This target is an antibiotic biosynthesis monooxygenase from Sphingomonadales, and the sequence shown may be only one domain of it. The binder is an antibody Fv, a heavy chain variable domain (HC) paired with a light chain variable domain (LC).

Target sequence: MIRSARWIELVACPGRERDVAAFLIDALPVAQRDEGVRCWFGIRLDHSTFAIFYAFDSGEVGEAQFSAAFAEVLKDRSGSLLSQEPKIRSADVLAAKLREGD

Starting Fv, HC then LC: VH: QVQLVQSGAEVKKPGASVKVSCKASGYTSTKSLINWVRQAPGQGLEWIGVIFHKAGSTWLDQKFKDRVTITVDKSTSTAYMELSSLRSEDTAVYYCARRDISNFYFDYWGQGTLVTVSS VL: EIVLTQSPATLSLSPGERATLSCRASESLEGREYLILNWFQQKPGQPPKLLIHATSTLASGVPSRFSGSGSGTDFTLTISSLEPEDFAVYFCQQTILLLSTFGGGTKVEIK

This is the structural model for those sequences.
């Protein structure tokens, strides 16, 4: 049962927007191999602002651990890719619909 | 200074399971990724999967996702790879290899563990 | 998924000769600074040993006769003058974030 979610906001440095977009696209295979991740979206909100939204079952080991691994990968890149540190928010999922079989 | 010491060789029958250990000494980091790679006799290297030591999160190659479990015991700095439903094609040397999550290369390798699957 | 194709499968050379080993990626690695192309050496009965990371950076203790180059889809390992200890199998490797793949290898053999 999907009970928890994480929102990560990423603001690209001027001129680095394509590189942030490529990073999110290339992160999809990592998310696909994490069985604890029930859905995962790399999102572009506007020209320079991006996000990752993903949700998982309550009590999954991957909740904080997936965020920590991804944050470590971003750490060496934040000084050159992002104009600010990633903003991470945790959320409780009150309702969810995922299309089965797709 | 960093050492990865693996468990000894194993001989198994088809259908059994094997669990290989990889103990890290000399340096243990919350940023460590322990990768598992195998090499069948006379063949190339095949990546199996990885565990993030700090979080215990794992990522597997899709071909192994239903048969491999990777775990870590933080108190002993030991990673484990268990492969189930063994077949003769699983006969290989199994390596663990360390990577710092901020790097993109394997800097230390275990000595390898030969797993032989025979009837 | 990025597939790495190494060629030739076998390279037969004598000590003192120049060896050129190729690794081709199934899609461009250019502009993906977190995708790193590495080279490993493996001798019989031993685990692989890192030679080069980040396409061209020699690992600690690796002799200067080894060099790496390339960009986009095409990468090369060069051994300027083969020494007896250089006859081994060489693998390229790439890592996308947390996931890794290896090339099929090139065996450098004495002949």
């Amino acid at each position: 049962m999907i009970r928890s979610a994480r929102w990560i906001e990423l603001v690209a440095c001027p001129g680095r927007e394509r590189d942030v977009a490529a990073f999110l696209i290339d992160a999809l295979p990592v998310a696909q191999r994490d069985e604890g991740v029930r859905c995962w979206f790399g999102i572009r909100l506007d020209h320079s602002t991006f996000a990752i939204f993903y949700a998982f079952d309550s009590g999954e080991v991957g909740e904080a651990q997936f965020s920590a691994a991804f944050a470590e990968v971003l750490k060496d890149r934040s000084g050159s890719l992002l104009s600010q540190e990633p903003k991470i928010r945790s959320a409780d999922v009150l309702a969810a619909k995922l299309r089965e079989g797709d | 200074q960093v050492q990865l010491v693996q468990s000894g060789a194993e001989v198994k029958k088809p259908g059994a399971s094997v669990k290989v250990s990889c103990k890290a000494s000399g340096y243990t980091s919350t940023k460590s990724l322990i990768n598992w790679v195998r090499q069948a006799p006379g063949q190339g290297l095949e990546w199996i999967g990885v565990i993030f030591h700090k979080a215990g999160s794992t990522w597997l190659d899709q071909k192994f996702k239903d048969r491999v479990t990777i775990t870590v015991d933080k108190s002993t700095s030991t990673a484990y790879m268990e492969l189930s439903s063994l077949r003769s094609e699983d006969t290989a040397v199994y390596y663990c290899a360390r990577r710092d999550i901020s790097n993109f290369y394997f800097d230390y390798w275990g000595q390898g563990t030969l797993v032989t699957v025979s009837s | 998924e990025i597939v790495l194709t190494q060629s030739p499968a076998t390279l037969s050379l004598s000590p003192g000769e120049r060896a050129t080993l190729s690794c081709r990626a199934s899609e461009s690695l250019e502009g993906r600074e977190y995708l790193i192309l590495n080279w490993f050496q493996q001798k019989p009965g031993q685990p692989p040993k890192l030679l080069i990371h980040a396409t061209s950076t020699l690992a600690s203790g690796v002799p200067s006769r080894f060099s790496g180059s390339g960009s986009g889809t095409d990468f090369t390992l060069t051994i300027s003058s083969l020494e007896p200890e250089d006859f081994a199998v060489y693998f390229c490797q790439q890592t996308i974030l947390l996931l890794s793949t290896f090339g099929g290898g090139t065996k450098v053999e004495i002949k």

Residues are numbered sequentially along each chain. The site is mostly helical. One stretch runs from D19 through A22, F23, D26 and V30 to R33, and another from Q65 through A69, E72 and V73 to L74, with R16, D34, E35, R77 and L81 in nearby loops. It offers greasy patches edged by charge.

In the starting design, HC W59 and the LC CDR3 leucines L97, L98 and L99 cover target V30 and its neighbors, while HC F52 and I101 sit against the A69 side. In LC CDR1, R32 pairs with target D26 and E33 with target R16. Every structure here is computed rather than measured, and so is each effect on binding, which is judged from how a structure prediction model scored the interface.

## Candidate 1: LC R32F/L35N

Both replacements fall in LC CDR1, and together they are expected to make a much weaker binder. The working design stays as it is. R32 forms a salt bridge with target D26, while L35 only grazes that residue. The model finds no settled interface for the pair, so there are no new contacts to read. Phenylalanine has no charge to offer D26, which probably contributes, though L35N may matter too.

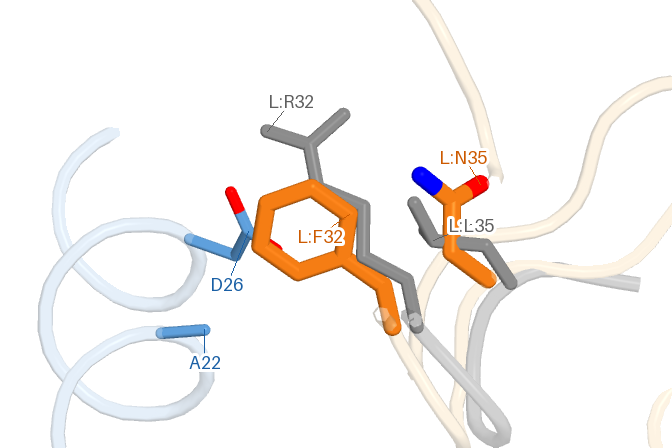
LC R32F/L35N laid onto the earlier design's pose, with the old side chains in gray, the new ones in orange and target residues A22 and D26 in blue. Only one of the repeated predictions is pictured each time, with dashes for its possible hydrogen bonds; the discussion ignores those that don't recur across predictions.

## Candidate 2: HC G56L/LC R32Q

This candidate puts a leucine in HC CDR2 and a glutamine in LC CDR1. It ranks far lower in the prediction and is set aside. HC G56 lies beside target Q65 with little contact, and LC R32 holds its salt bridge to D26. Glutamine is polar but neutral, so that salt bridge cannot form. The new pose is too uncertain to show whether the bulkier L56 also does harm.

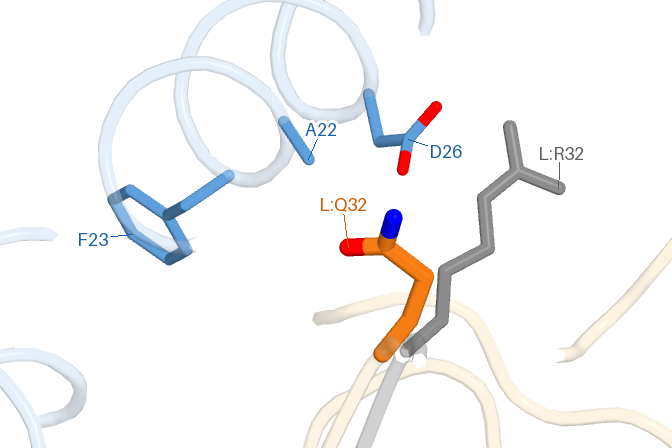
LC R32Q beside target residues A22, F23 and D26.

## Candidate 3: LC Y34F/L97V

Here LC CDR1 loses a hydroxyl and LC CDR3 gets a slightly smaller nonpolar side chain. Predicted affinity increases, and both replacements enter the working design. Y34 hydrogen-bonds to D26 and to the backbone of A22, and packs against F23 and D26. F34 instead packs among F23, V73, L74, R77 and L81. V97 keeps F23 and V30, trading A27 for D26. HC W59 loses its hydrogen bond to the V30 backbone. The likely gain is a nonpolar ring in a largely nonpolar pocket, but the two changes are not separated.

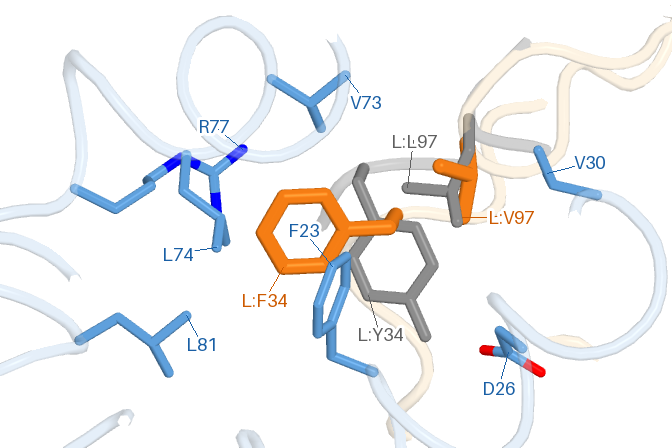
LC Y34F/L97V with target residues F23, D26, V30, V73, L74, R77 and L81.

## Candidate 4: LC R32K/I96W

Lysine replaces arginine in LC CDR1, and tryptophan replaces isoleucine in LC CDR3. The candidate comes out far behind in the prediction, so neither is kept. Both original residues pack on target D26, and R32 also forms a salt bridge with it. Lysine keeps the positive charge, so loss of charge cannot be the explanation. The much larger W96 may crowd the site, but no reliable pose emerges to confirm that.

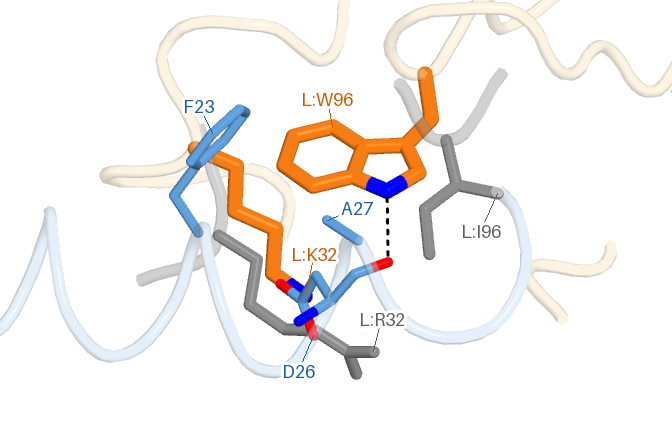
LC R32K/I96W near target residues F23, D26 and A27.

## Candidate 5: HC K54Y/LC F34Y

HC CDR2 exchanges a lysine for tyrosine, and LC position 34 returns to tyrosine. The pair is expected to be a weaker binder, and the working design is unchanged. Y34 goes back to F23 and a hydrogen bond with D26, giving up V73, L74, R77 and L81. HC K54 sits only lightly against E72, and Y54 makes no lasting contact. The whole pose also shifts, with HC F52 and W59 both leaving A69. Losing the nonpolar contacts around position 34 plausibly hurts, though K54Y shares the blame.

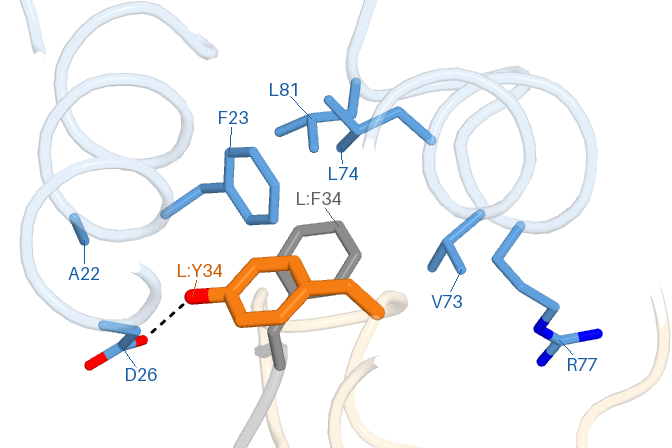
LC F34Y with target residues A22, F23, D26, V73, L74, R77 and L81.

## Candidate 6: HC I101L/LC F34R

One replacement is a subtle swap in HC CDR3, the other a charged residue in LC CDR1. Predicted affinity decreases sharply, and both are dropped. I101 packs against A69, E72 and V73, and F34 fills its pocket between F23 and L81. Arginine would bring positive charge close to target R77, a likely problem. With no dependable pose, the effect of I101L cannot be judged separately.

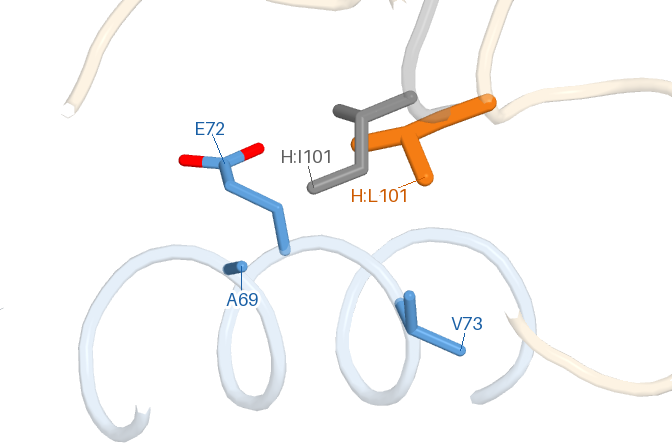
HC I101L beside target residues A69, E72 and V73.

## Candidate 7: LC G31S/F34M

Both replacements are in LC CDR1: a small polar residue for glycine, and a flexible nonpolar one for phenylalanine. This candidate ranks far lower in the prediction, leaving the working design in place. G31 lies close to D19 and A22 without much contact. Methionine is still nonpolar, so greasiness alone may not be enough at position 34; it lacks the aromatic ring. G31S could equally be responsible, and the model settles on no interface that would tell them apart.

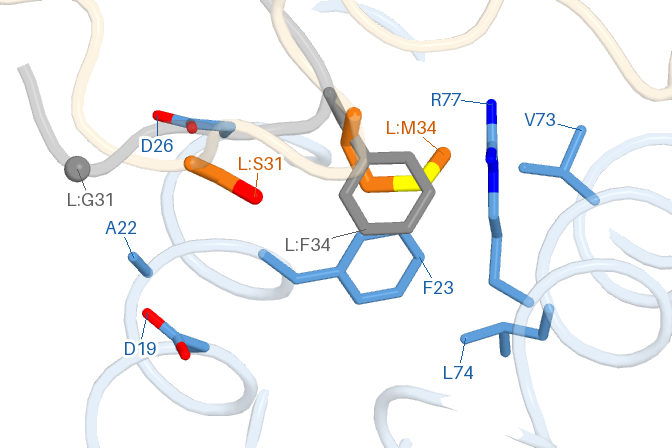
LC G31S/F34M with target residues D19, A22, F23, D26, V73, L74 and R77.

## Candidate 8: HC W59Y/LC G31F

A smaller aromatic residue enters HC CDR2, and a large one replaces the LC CDR1 glycine. The result is expected to be a much weaker binder, and it is not carried forward. W59 covers V30, R33, F66 and A69, a broad area that tyrosine may fill less well. Phenylalanine also adds considerable bulk near D19 and A22. The uncertain pose does not apportion the loss.

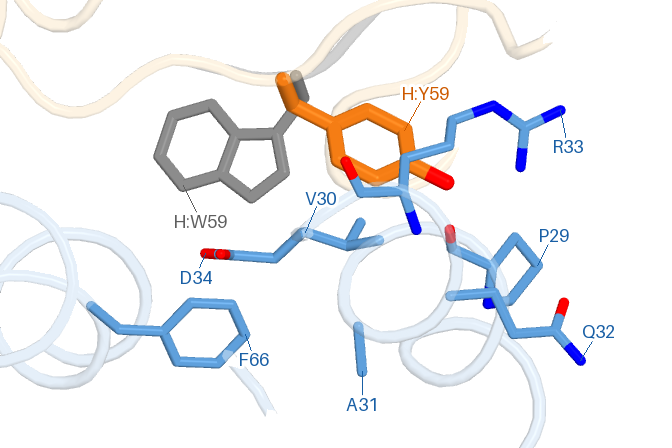
HC W59Y laid onto the earlier design's pose, with target residues P29, V30, A31, Q32, R33, D34 and F66.

## Candidate 9: HC N103R/LC L35I

HC CDR3 takes on an arginine, while LC CDR1 swaps one branched nonpolar residue for another. It comes out ahead in the prediction, and both replacements join the working design. Neither N103 nor R103 makes lasting target contact. L35 has none either, but I35 packs on D26, a contact LC I96 gives up. HC S57 gains a hydrogen bond to the Q65 backbone and W59 reaches D34, while HC K65 loses its salt bridge with E35. The contacts shift in both directions and do not show which replacement helps.

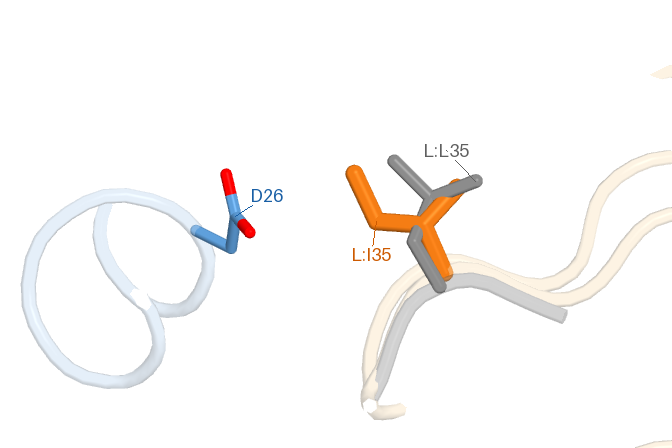
LC L35I beside target residue D26.

## Candidate 10: HC I101L/LC R32N

Leucine is tried again at HC position 101, this time with asparagine at LC position 32. Predicted affinity falls by a large margin, and the working design stands. I101 touches A69, E72 and V73; R32 both packs on D26 and forms a salt bridge with it. Asparagine is shorter and neutral, so losing that charge pairing is a reasonable suspect. No trustworthy new contacts are available for either residue.

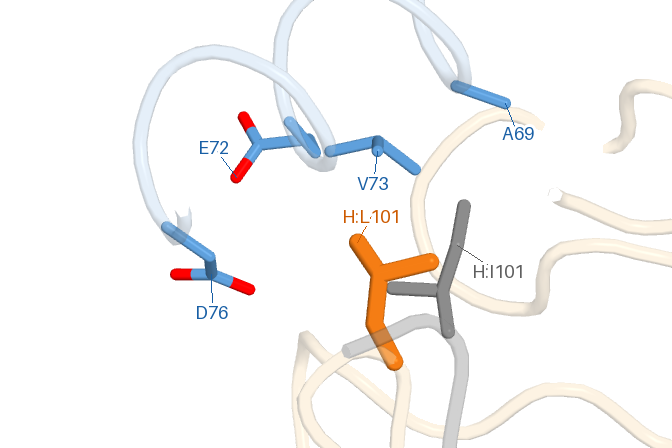
HC I101L with target residues A69, E72, V73 and D76.

## Candidate 11: HC A55G/LC F34D

HC CDR2 loses a methyl group, and LC CDR1 receives an acid. The candidate ranks far lower in the prediction and goes no further. A55 packs on Q65 and hydrogen-bonds to it through its own backbone. F34 sits among F23, V73, L74, R77 and L81. Aspartate could attract R77, but it would also put a charge among nonpolar side chains, probably at a cost. The model offers no clear interface, and A55G remains a possible contributor.

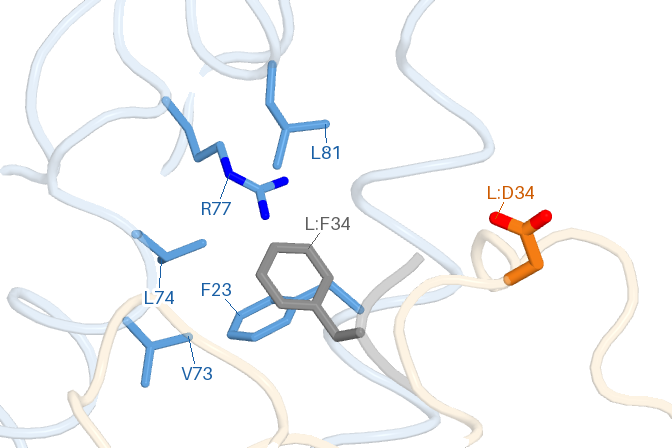
LC F34D laid onto the earlier design's pose, with target residues F23, V73, L74, R77 and L81.

## Candidate 12: HC S57K/LC F34H

Lysine enters HC CDR2 and histidine enters LC CDR1. Together they are expected to bind more weakly, so neither is retained. K57 gains salt bridges with D34 and E63, but S57's hydrogen bond to the Q65 backbone disappears, as do the K54 salt bridge with E72 and the A55 backbone hydrogen bond to Q65. H34 turns to A22, F23 and D26, leaving V73, L74, R77 and L81. The polar ring's loss of nonpolar neighbors may outweigh the new charge pairs.

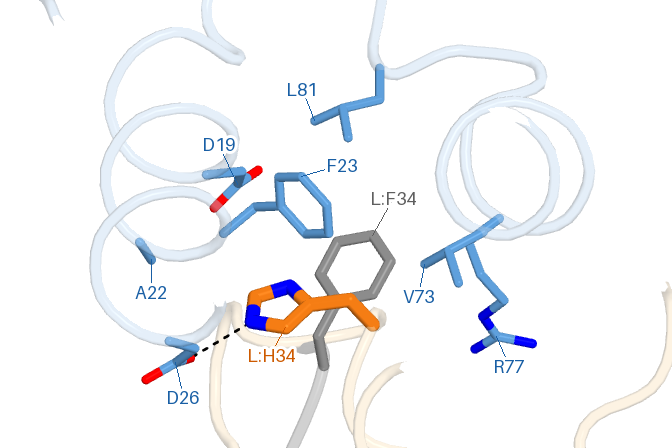
LC F34H with target residues D19, A22, F23, D26, V73, R77 and L81.

## Candidate 13: HC K31R/LC L99F

One replacement keeps the charge in HC CDR1; the other enlarges a nonpolar residue in LC CDR3. The candidate falls far behind in the prediction, and the working design is kept. R31 gains a salt bridge with E72 but also lies near the like-charged K75. F99 still packs on P29, V30 and R33. The S57 hydrogen bond to the Q65 backbone is lost, yet these contacts do not account for so large a drop.

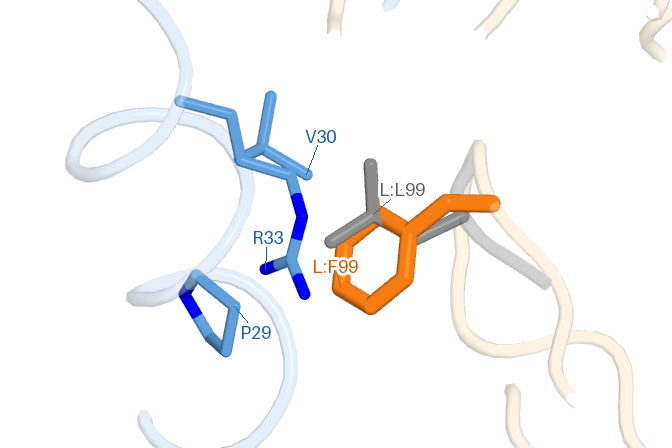
LC L99F with target residues P29, V30 and R33.

## Candidate 14: HC F52Y/LC G31P

A hydroxyl is added in HC CDR2, and proline replaces the LC CDR1 glycine. This is expected to be a much weaker binder and is not adopted. Y52 keeps A69 but loses E72, and P31 makes no lasting contact. S57 loses its hydrogen bond to Q65, while LC E33 gains a backbone hydrogen bond to R77. Proline's rigidity may disturb the loop, but the modest contact changes do not prove it.

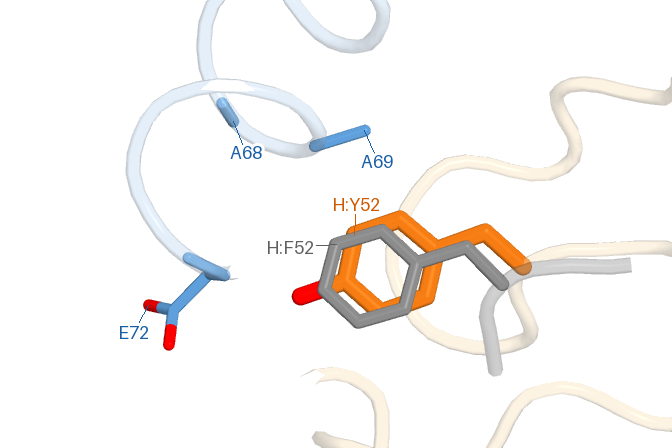
HC F52Y beside target residues A68, A69 and E72.

## Candidate 15: HC A55S/LC E33L

Serine replaces alanine in HC CDR2, and leucine replaces glutamate in LC CDR1. Predicted affinity decreases, and the working design does not change. E33 forms salt bridges with R16 and R77, despite lying near the like-charged D19. L33 packs on D19 and makes a backbone hydrogen bond to R77, but cannot replace those salt bridges, a likely reason for the loss. S55 still packs on Q65 without the backbone hydrogen bond, so it may contribute.

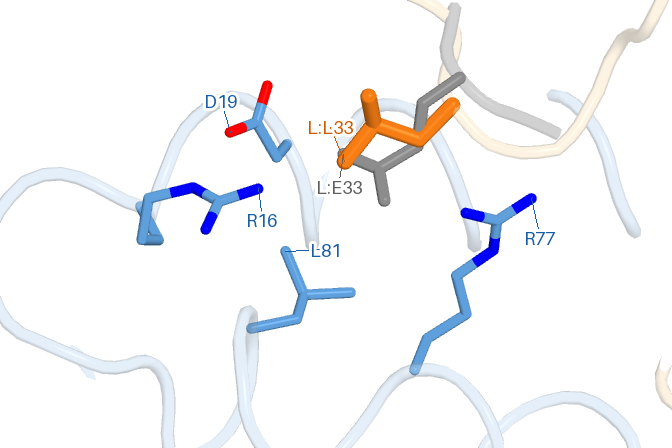
LC E33L with target residues R16, D19, R77 and L81.

## Candidate 16: LC G31I/L98Y

The LC CDR1 glycine becomes isoleucine, and a CDR3 leucine becomes tyrosine. The pair ranks far lower in the prediction and is discarded. L98 packs against V30, F70 and V73, a nonpolar patch where tyrosine's extra size and hydroxyl may fit poorly. Isoleucine also adds bulk beside D19 and A22. No firm pose is available to weigh the two.

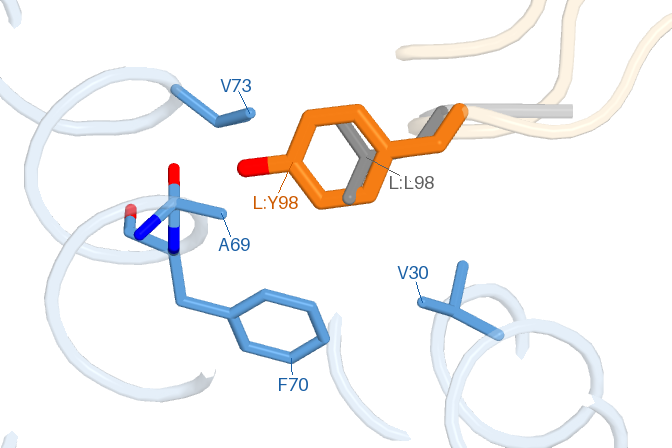
LC L98Y laid onto the earlier design's pose, with target residues V30, A69, F70 and V73.

## Candidate 17: LC R32N/I35H

Two LC CDR1 neighbors of target D26 both become polar, uncharged or weakly basic residues. The prediction puts this candidate far behind, and the working design holds. R32 supplies a salt bridge to D26, and I35 packs alongside. Asparagine cannot form that salt bridge, which probably matters, but I35H may add to the damage. The resulting interface is too poorly defined to read.

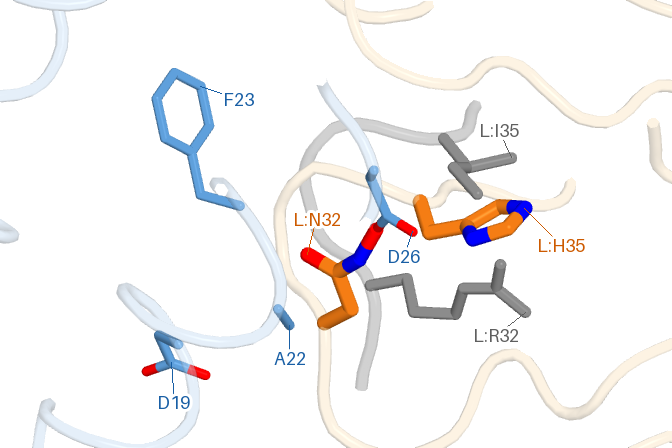
LC R32N/I35H with target residues D19, A22, F23 and D26.

## Candidate 18: LC E33K/V97L

The charge at LC position 33 is reversed, and position 97 returns to leucine. The candidate is expected to be a weaker binder, so neither replacement is accepted. K33 loses the salt bridges to R16 and R77 and now lies near R16 with the same charge, a plausible source of the loss. L97 keeps F23 and V30 but exchanges D26 for A27. HC A55 also loses its backbone hydrogen bond to Q65.

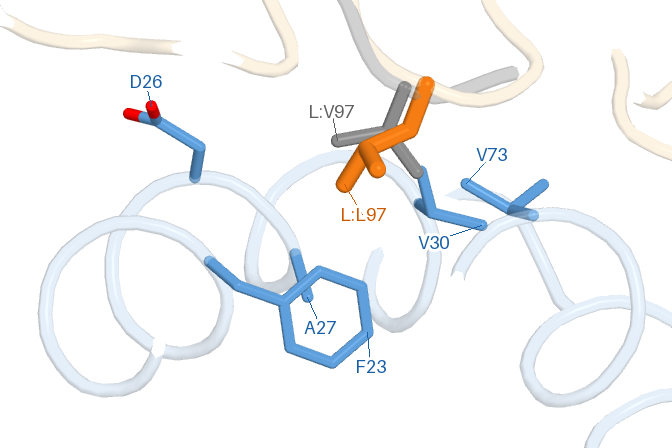
LC V97L with target residues F23, D26, A27, V30 and V73.

The best design overall is the one from candidate 9, carrying HC N103R and LC Y34F/L35I/L97V. It is predicted to bind far more strongly than the start, with moderate confidence in its interface.

Best design, HC then LC: VH: QVQLVQSGAEVKKPGASVKVSCKASGYTSTKSLINWVRQAPGQGLEWIGVIFHKAGSTWLDQKFKDRVTITVDKSTSTAYMELSSLRSEDTAVYYCARRDISRFYFDYWGQGTLVTVSS VL: EIVLTQSPATLSLSPGERATLSCRASESLEGREFIILNWFQQKPGQPPKLLIHATSTLASGVPSRFSGSGSGTDFTLTISSLEPEDFAVYFCQQTIVLLSTFGGGTKVEIK

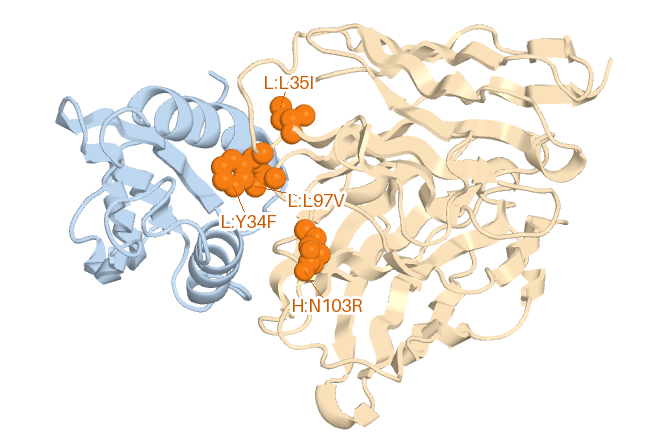
The whole complex, with the target in pale blue, the binder in pale orange and the side chains that differ from the start as orange spheres.

## What this target wants from a binder

The predictions favor an aromatic, nonpolar side chain at LC position 34, packed among target F23, V73, L74, R77 and L81. Tyrosine, histidine, methionine, arginine and aspartate all appear there in weaker candidates, though always with a partner.

Beside that pocket, they favor charge matching: arginine at LC 32 for D26, and glutamate at LC 33 for R16 and R77. Lysine at 32 also fares badly, so positive charge alone may not suffice, but I96W clouds that result. Keeping glycine at LC 31 looks prudent, since serine, phenylalanine, proline and isoleucine all occur in far weaker pairs.

Around V30, the predictions favor compact nonpolar residues at LC 97, 98 and 99, with HC W59 covering the neighboring surface. On the A69 and E72 side, they favor HC F52 and I101; leucine at 101 fails twice in the predictions, each time alongside a disruptive LC change. HC A55 and S57 are worth preserving for their hydrogen bonds to Q65.

What to avoid, on this evidence, is polarity in the LC 34 pocket, extra bulk at LC 31, and loss of the charges at LC 32 and 33. Because every candidate combines two replacements, these remain computed tendencies, not proven single-residue effects.